Tuning a nanobody against ribosomal protein uS15c

The surface this nanobody covered on uS15c, a small ribosomal subunit protein from Streptophytina, was mostly helical, with exposed leucines among polar and basic side chains and a loop near the chain's end. All structures and binding effects here are computed estimates that experiments would need to confirm.

Target: MNQNLSIRKRNKLKQDSGSPEAQISFLTLRVLQISSHLKMHTKDYSSKRGLRKVLGTRKRLLSYLCREDVSRYNKLLNNLGIRAAKK

Starting nanobody: EVQLLESGGGEVQPGGSLRLSCAASGSRGLSGAFSWYRQAPGKQREWVSTIFRAGTTYYAESVKGRFTISRDNAKNTLYLQMSSLRAEDTAVYYCARVTSLSSIDQPPDYYWGQGTLVTVKP

Predicted complex (target, then binder):
């Protein structure tokens, strides 16, 4: 499966929703949206749970991207203004 | 301490254009990521657009192709160029600075402006 990954990734990157970068960028945007909502609605515990889920999914995708291509990973973090995960 | 002041709102005819400005003051200026939000009467505040550190931009589907977010670091000013305005774009527009996007595991913090009213006359 992964033997042709670069060719398939190129084809999937023409589909905006398929690339790891696009997914992580979208999840980062979701973090922004949910966090701004929670600042106005601090007792919305359903949204707080949703935020934690989005943060977790983004972390897993970032870990995937880091394993696949550290250069793309570092470029994405810098472009979005995200610091690396704490150990 | 960061303060955000929006301006440029007003009345406009359908199909018209406006440019909103958000002046950032304080020691940090335009550092970080910035967003525009809007709130129509009787509705929840909704996200409009975001510009990230390196200049990458995102837009709500409802404004894509009509609105452009930009930043001028020399003037410490964030802009929202709005064109092809419609009645549904009538709202108070807020700029927001986001500082905690610098951490993978932490929710961001927001600093909000006071808002500027945009009215699209029928």
């Amino acid at each position: 499966m992964n033997q042709n990954l670069s060719i398939r990734k190129r084809n999937k990157l023409k589909q905006d929703s398929g690339s790891p970068e696009a997914q992580i960028s979208f999840l980062t945007l979701r973090v922004l949206q949910i966090s701004s909502h929670l600042k106005m609605h601090t007792k919305d515990y359903s949204s707080k749970r949703g935020l934690r889920k989005v943060l977790g999914t983004r972390k897993r995708l970032l870990s995937y991207l880091c394993r696949e291509d550290v250069s793309r990973y570092n470029k994405l973090l810098n472009n979005l203004g995200i610091r690396a995960a704490k150990k | 301490e960061v303060q955000l002041l929006e301006s440029g709102g007003g009345e406009v005819q359908p199909g018209g254009s406006l440019r909103l400005s958000c002046a950032a003051s304080g020691s940090r200026g335009l550092s970080g990521a910035f967003s525009w939000y809007r709130q129509a009467p009787g509705k929840q505040r909704e996200w409009v657009s975001t510009i990230f550190r390196a200049g990458t931009t995102y837009y709500a589907e409802s404004v894509k192709g009509r609105f452009t977010i930009s930043r001028d670091n020399a003037k410490n000013t964030l802009y929202l160029q709005m064109s092809s305005l419609r009645a549904e774009d009538t709202a108070v527009y807020y700029c927001a600075r986001v500082t905690s996007l610098s951490s993978i595991d932490q929710p961001p913090d927001y600093y909000w402006g006071q808002g500027t009213l945009v009215t699209v006359k029928p």

Numbering runs sequentially along each chain rather than by an antibody scheme. Each mutant was made from the working design, the best nanobody so far.

The first mutation, S103T, replaced a CDR3 serine with a backbone hydrogen bond to target R58. Predicted affinity improved, and the mutation was kept. Threonine lay against target L77 and hydrogen-bonded to the backbone of R83 and A85, so its extra methyl group probably helped seat the loop.

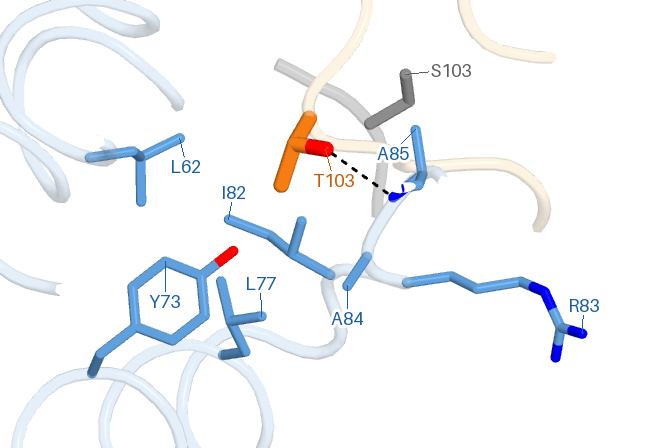
S103T, with the old side chain gray, the new one orange, and target residues including L77, R83 and A85 blue. In every panel, a dashed line is a polar contact in that particular model; only those that persist from model to model count as bonds in the text.

R53K + S102G + I104K changed residues touching target N78 and N79, R58, and A85, respectively. Predicted affinity fell. The nanobody shifted, and its K104 only grazed target R52 and L55. Added positive charge may suit this basic area poorly, though no mutation was isolated.

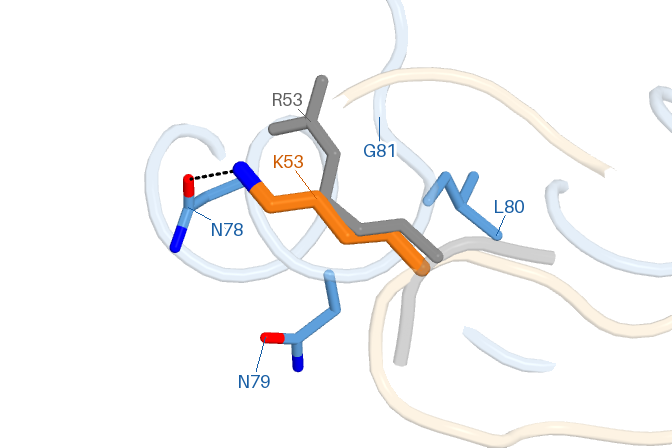
R53K beside target N78, N79 and G81.

In A54G + S102T + Y110F, the alanine had bonded to target N79, the serine to R58, and the tyrosine to L32's backbone. Computed affinity was far higher, and all three were carried forward. Binder G54 and T102 preserved the backbone bonds, while F110 lay against target L32, S35, S36 and K39. The tyrosine hydroxyl seemed dispensable, but the credit belonged to the set.

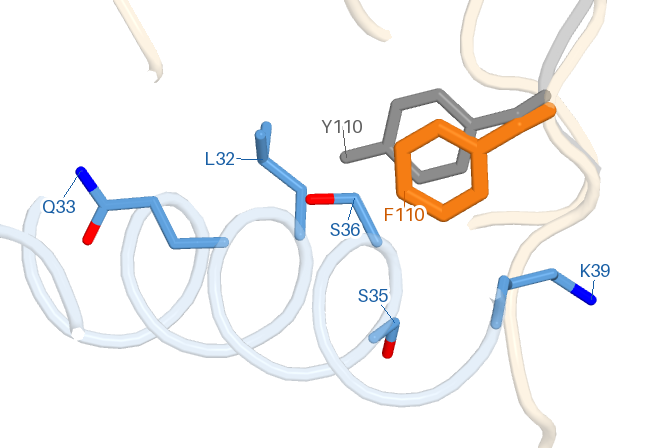
Y110F beside target L32, S35, S36 and K39.

P108V replaced a CDR3 proline resting on target V31 and S35. Put simply, the nanobody was predicted to stick more tightly, and valine stayed. It merely brushed target K39, so the contacts did not explain the gain.

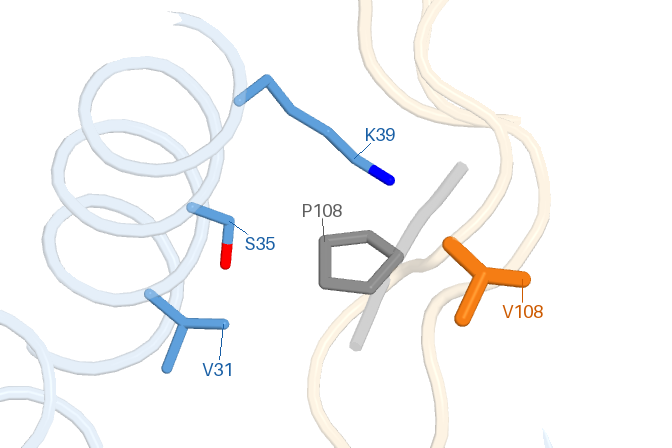
P108V with target V31, S35 and K39.

I104L rearranged the CDR3 side chain lying against target A85. Next to the working design, this mutant was predicted to bind about equally well, and it was not kept. Leucine met the same alanine, suggesting that either branching pattern fitted.

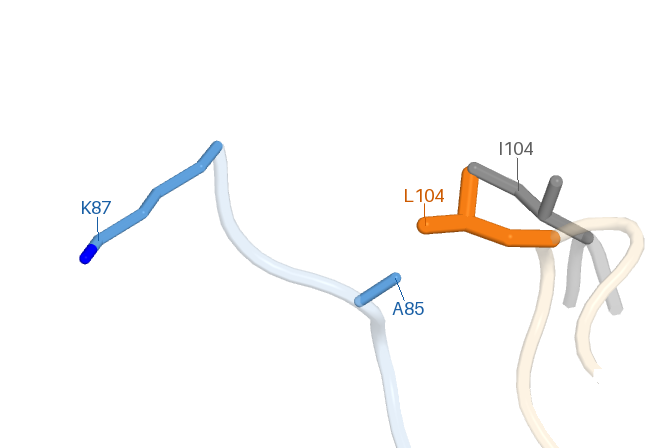
I104L near target A85 and K87.

F52N + T56I + Y58F altered CDR2. The phenylalanine had covered target T28, L29, L32 and L80, the threonine had grazed S25, and the tyrosine had hydrogen-bonded to S25 and F26. Predicted affinity was badly compromised. No reliable bound arrangement emerged, so losing the ring at 52 or the hydroxyl at 58 was only a plausible cause.

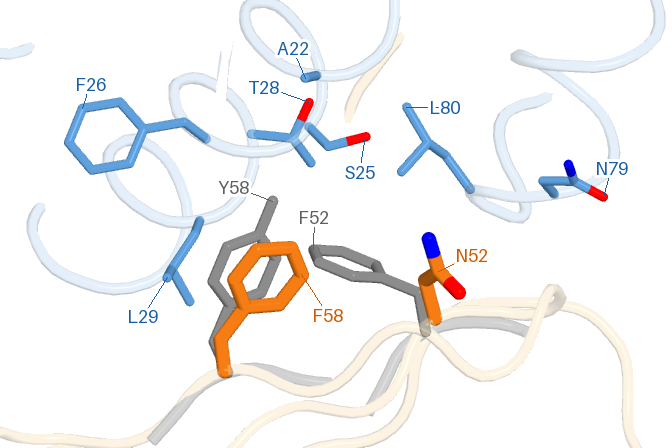
F52N and Y58F with target S25, F26, L29 and L80.

T99D + Q106Y + V108W changed loosely engaged CDR3 residues: the threonine had no regular partner, the glutamine skimmed target V31 and L55, and the valine K39. Modelled affinity held steady, and the set was dropped. Binder Y106 reached target L51 and L55, and W108 made a backbone hydrogen bond to target K39, apparently without net benefit.

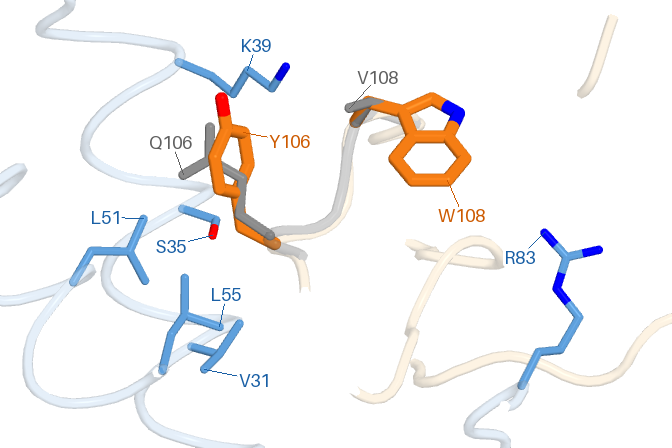
Q106Y and V108W with target K39, L51 and L55.

Y59W + I104P + V108I replaced a CDR2 tyrosine with no lasting contact and the CDR3 residues beside target A85 and K39. Against the working design, computed affinity was far lower. Binder P104 met target K59 and I108 met target V31, L32 and S35, but binder T103 lost target L77 and R83. Proline may have distorted the neighboring backbone.

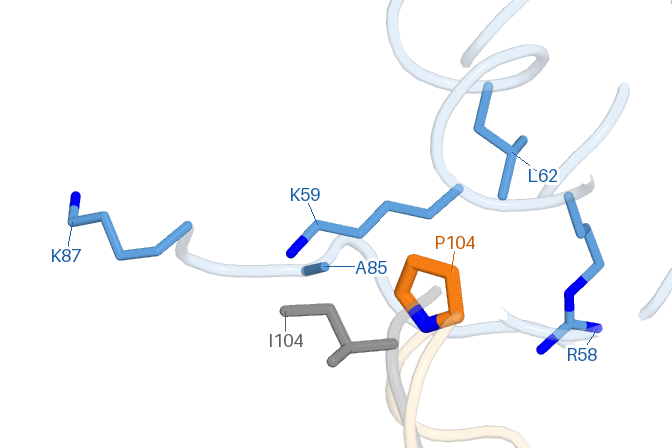
I104P with target R58, K59 and A85.

In R53S + V98P + V108P, the arginine had bonded to target N78 and N79, while the valines touched L32 and, faintly, K39. In short, the predicted grip weakened. The serine retained bonds to those asparagines and both prolines met target L32, but binder L101 lost target T28, I82 and R83. A rearranged CDR3 may have been responsible.

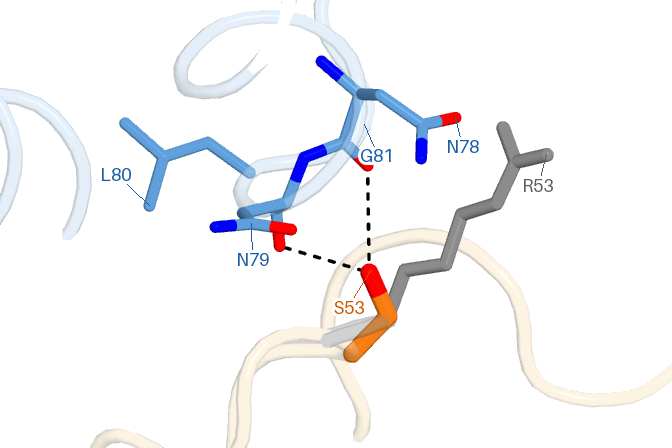
R53S beside target N78 and N79.

S31R replaced a CDR1 serine with no consistent target contact. The mutant was expected to bind about as well as the working design and was set aside. Arginine only skimmed target G81, probably too lightly to matter.

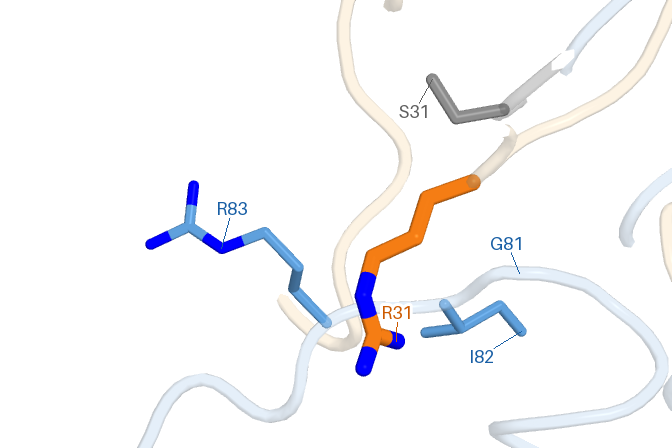
S31R near target G81, I82 and R83.

R53P removed the CDR2 arginine that bonded to target N78 and N79 and leaned on G81. Predicted affinity was essentially unaltered, so the working design stood. Proline rested against target L80 and G81, perhaps offsetting the lost hydrogen bonds with nonpolar contact.

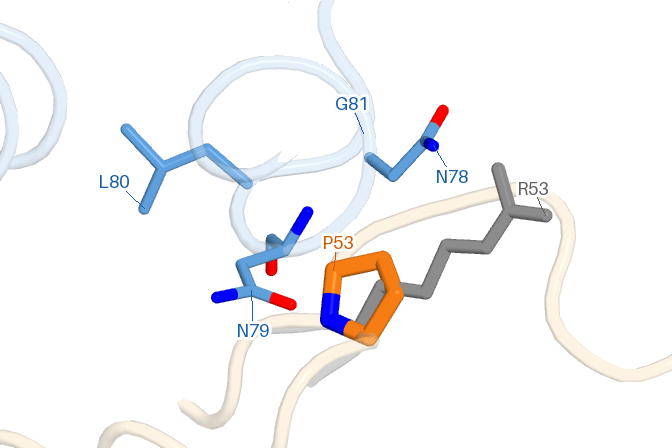
R53P beside target N78 through G81.

T102N changed the CDR3 residue with a backbone bond to target R58. Modelled affinity dropped. Asparagine found no stable partner, and binder L101 and T103 both lost their backbone bonds to target R83. Position 102 likely influenced how its neighbors lined up.

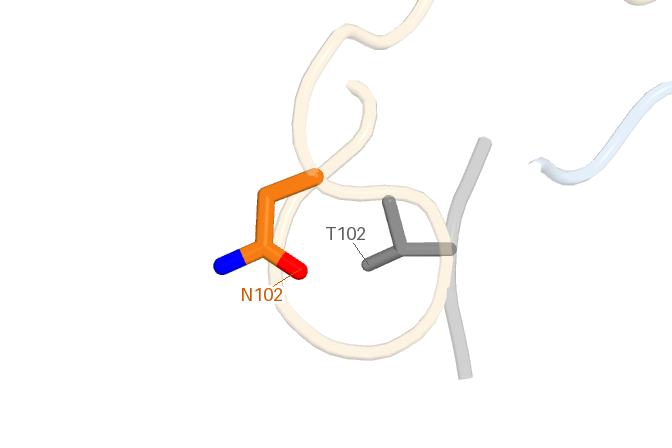
T102N, with the old binder laid onto the new pose.

V98M lengthened a CDR3 side chain sitting on target L32. Computed affinity came out far lower. Methionine still touched that leucine, but binder W47 lost target Q33, and CDR3 lost backbone bonds to target R58 and R83. The longer chain may have crowded the interface.

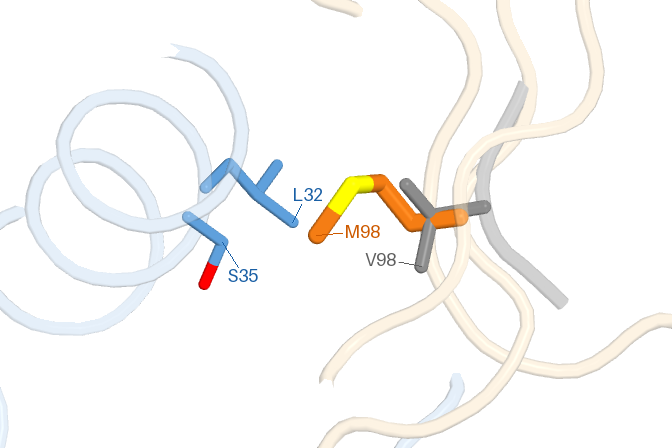
V98M with target L32 and S35.

F52Y added a hydroxyl to the CDR2 ring nestled among target T28, L29, L32 and L80. Simply put, the nanobody was predicted to hold much less tightly. Tyrosine hydrogen-bonded to the target backbone at S25 and L29 but left L32, and CDR3 lost backbone bonds too. This largely nonpolar patch seemed to accommodate a hydroxyl poorly.

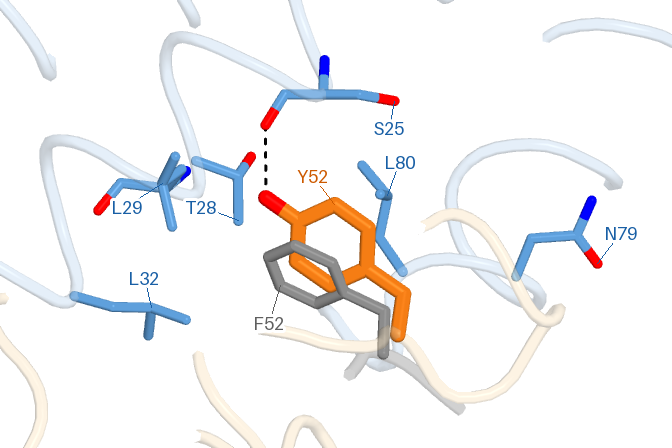
F52Y among target S25, T28, L29, L32 and L80.

S31R + R53P + V98P replaced the unengaged CDR1 serine, the arginine bonded to target N78 and N79, and the valine on target L32. Compared with the working design, it was predicted to bind better, and it was adopted. Binder P53 lay along target N79, L80 and G81, P98 kept target L32, and R31 had no regular partner. The prolines may have stiffened their loops, but the contacts left the gain unexplained: S31R and R53P had been neutral separately, and V98P was never tested alone.

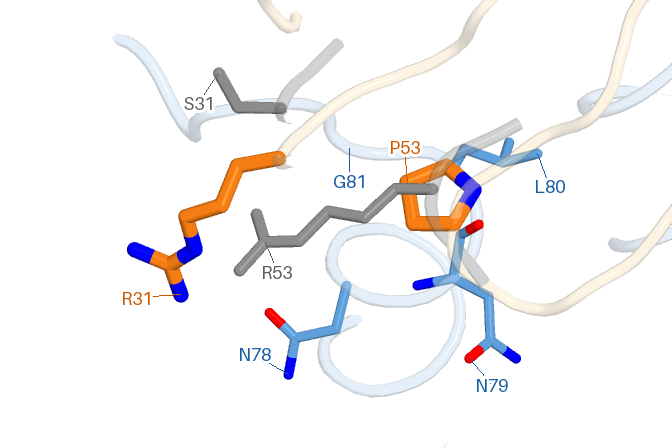
R53P and S31R with target N78 through G81.

In A33L + Y58K + F110V, the CDR1 alanine had brushed target L32, the tyrosine had engaged S25, F26 and L29, and the phenylalanine had covered L32, S35 and S36. Predicted affinity suffered greatly. Binder L33 reached target L32, but the lysine kept only target L29, the valine made glancing contacts, and binder F52 lost target T28 and L32. Removing both rings probably left this helix poorly covered.

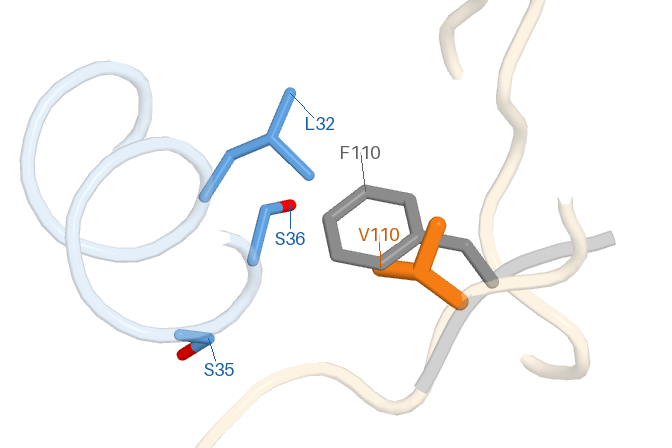
F110V with target L32, S35 and S36.

The best design overall carried S31R + R53P + A54G + V98P + S102T + S103T + P108V + Y110F and was predicted to bind far better than the starting nanobody.

Final nanobody: EVQLLESGGGEVQPGGSLRLSCAASGSRGLRGAFSWYRQAPGKQREWVSTIFPGGTTYYAESVKGRFTISRDNAKNTLYLQMSSLRAEDTAVYYCARPTSLTTIDQPVDFYWGQGTLVTVKP

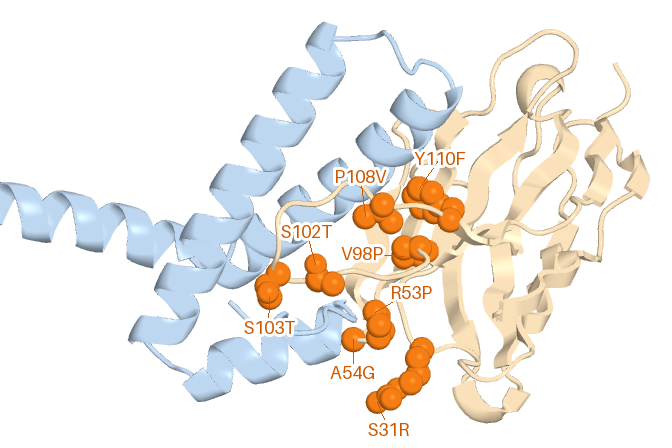
The final complex, with the target pale blue, the binder pale orange, and side chains that differ from the start as orange spheres.

For this target, the predictions favored aromatic cover over the helix bearing L29 and L32: phenylalanine at binder positions 52 and 110 and a hydrogen-bonding tyrosine at 58, supported by framework Y37 and W47. They also favored backbone bonds from binder G54 to target N79, from binder L101 and T103 to target R83, and from binder T102 to target R58, with threonine at 103 also reaching target L77. Compact valine or proline suited binder position 98, proline was welcome at 53, either isoleucine or leucine served at 104, and valine outperformed proline at 108.

The predictions argued against a polar group at binder position 52, methionine at 98 and asparagine at 102. Less certainly, since these came in combinations, they disfavored lysine or proline at 104 and losing the rings at 58 and 110. New contacts did not compensate in mutants where CDR3 lost backbone pairing with target R83.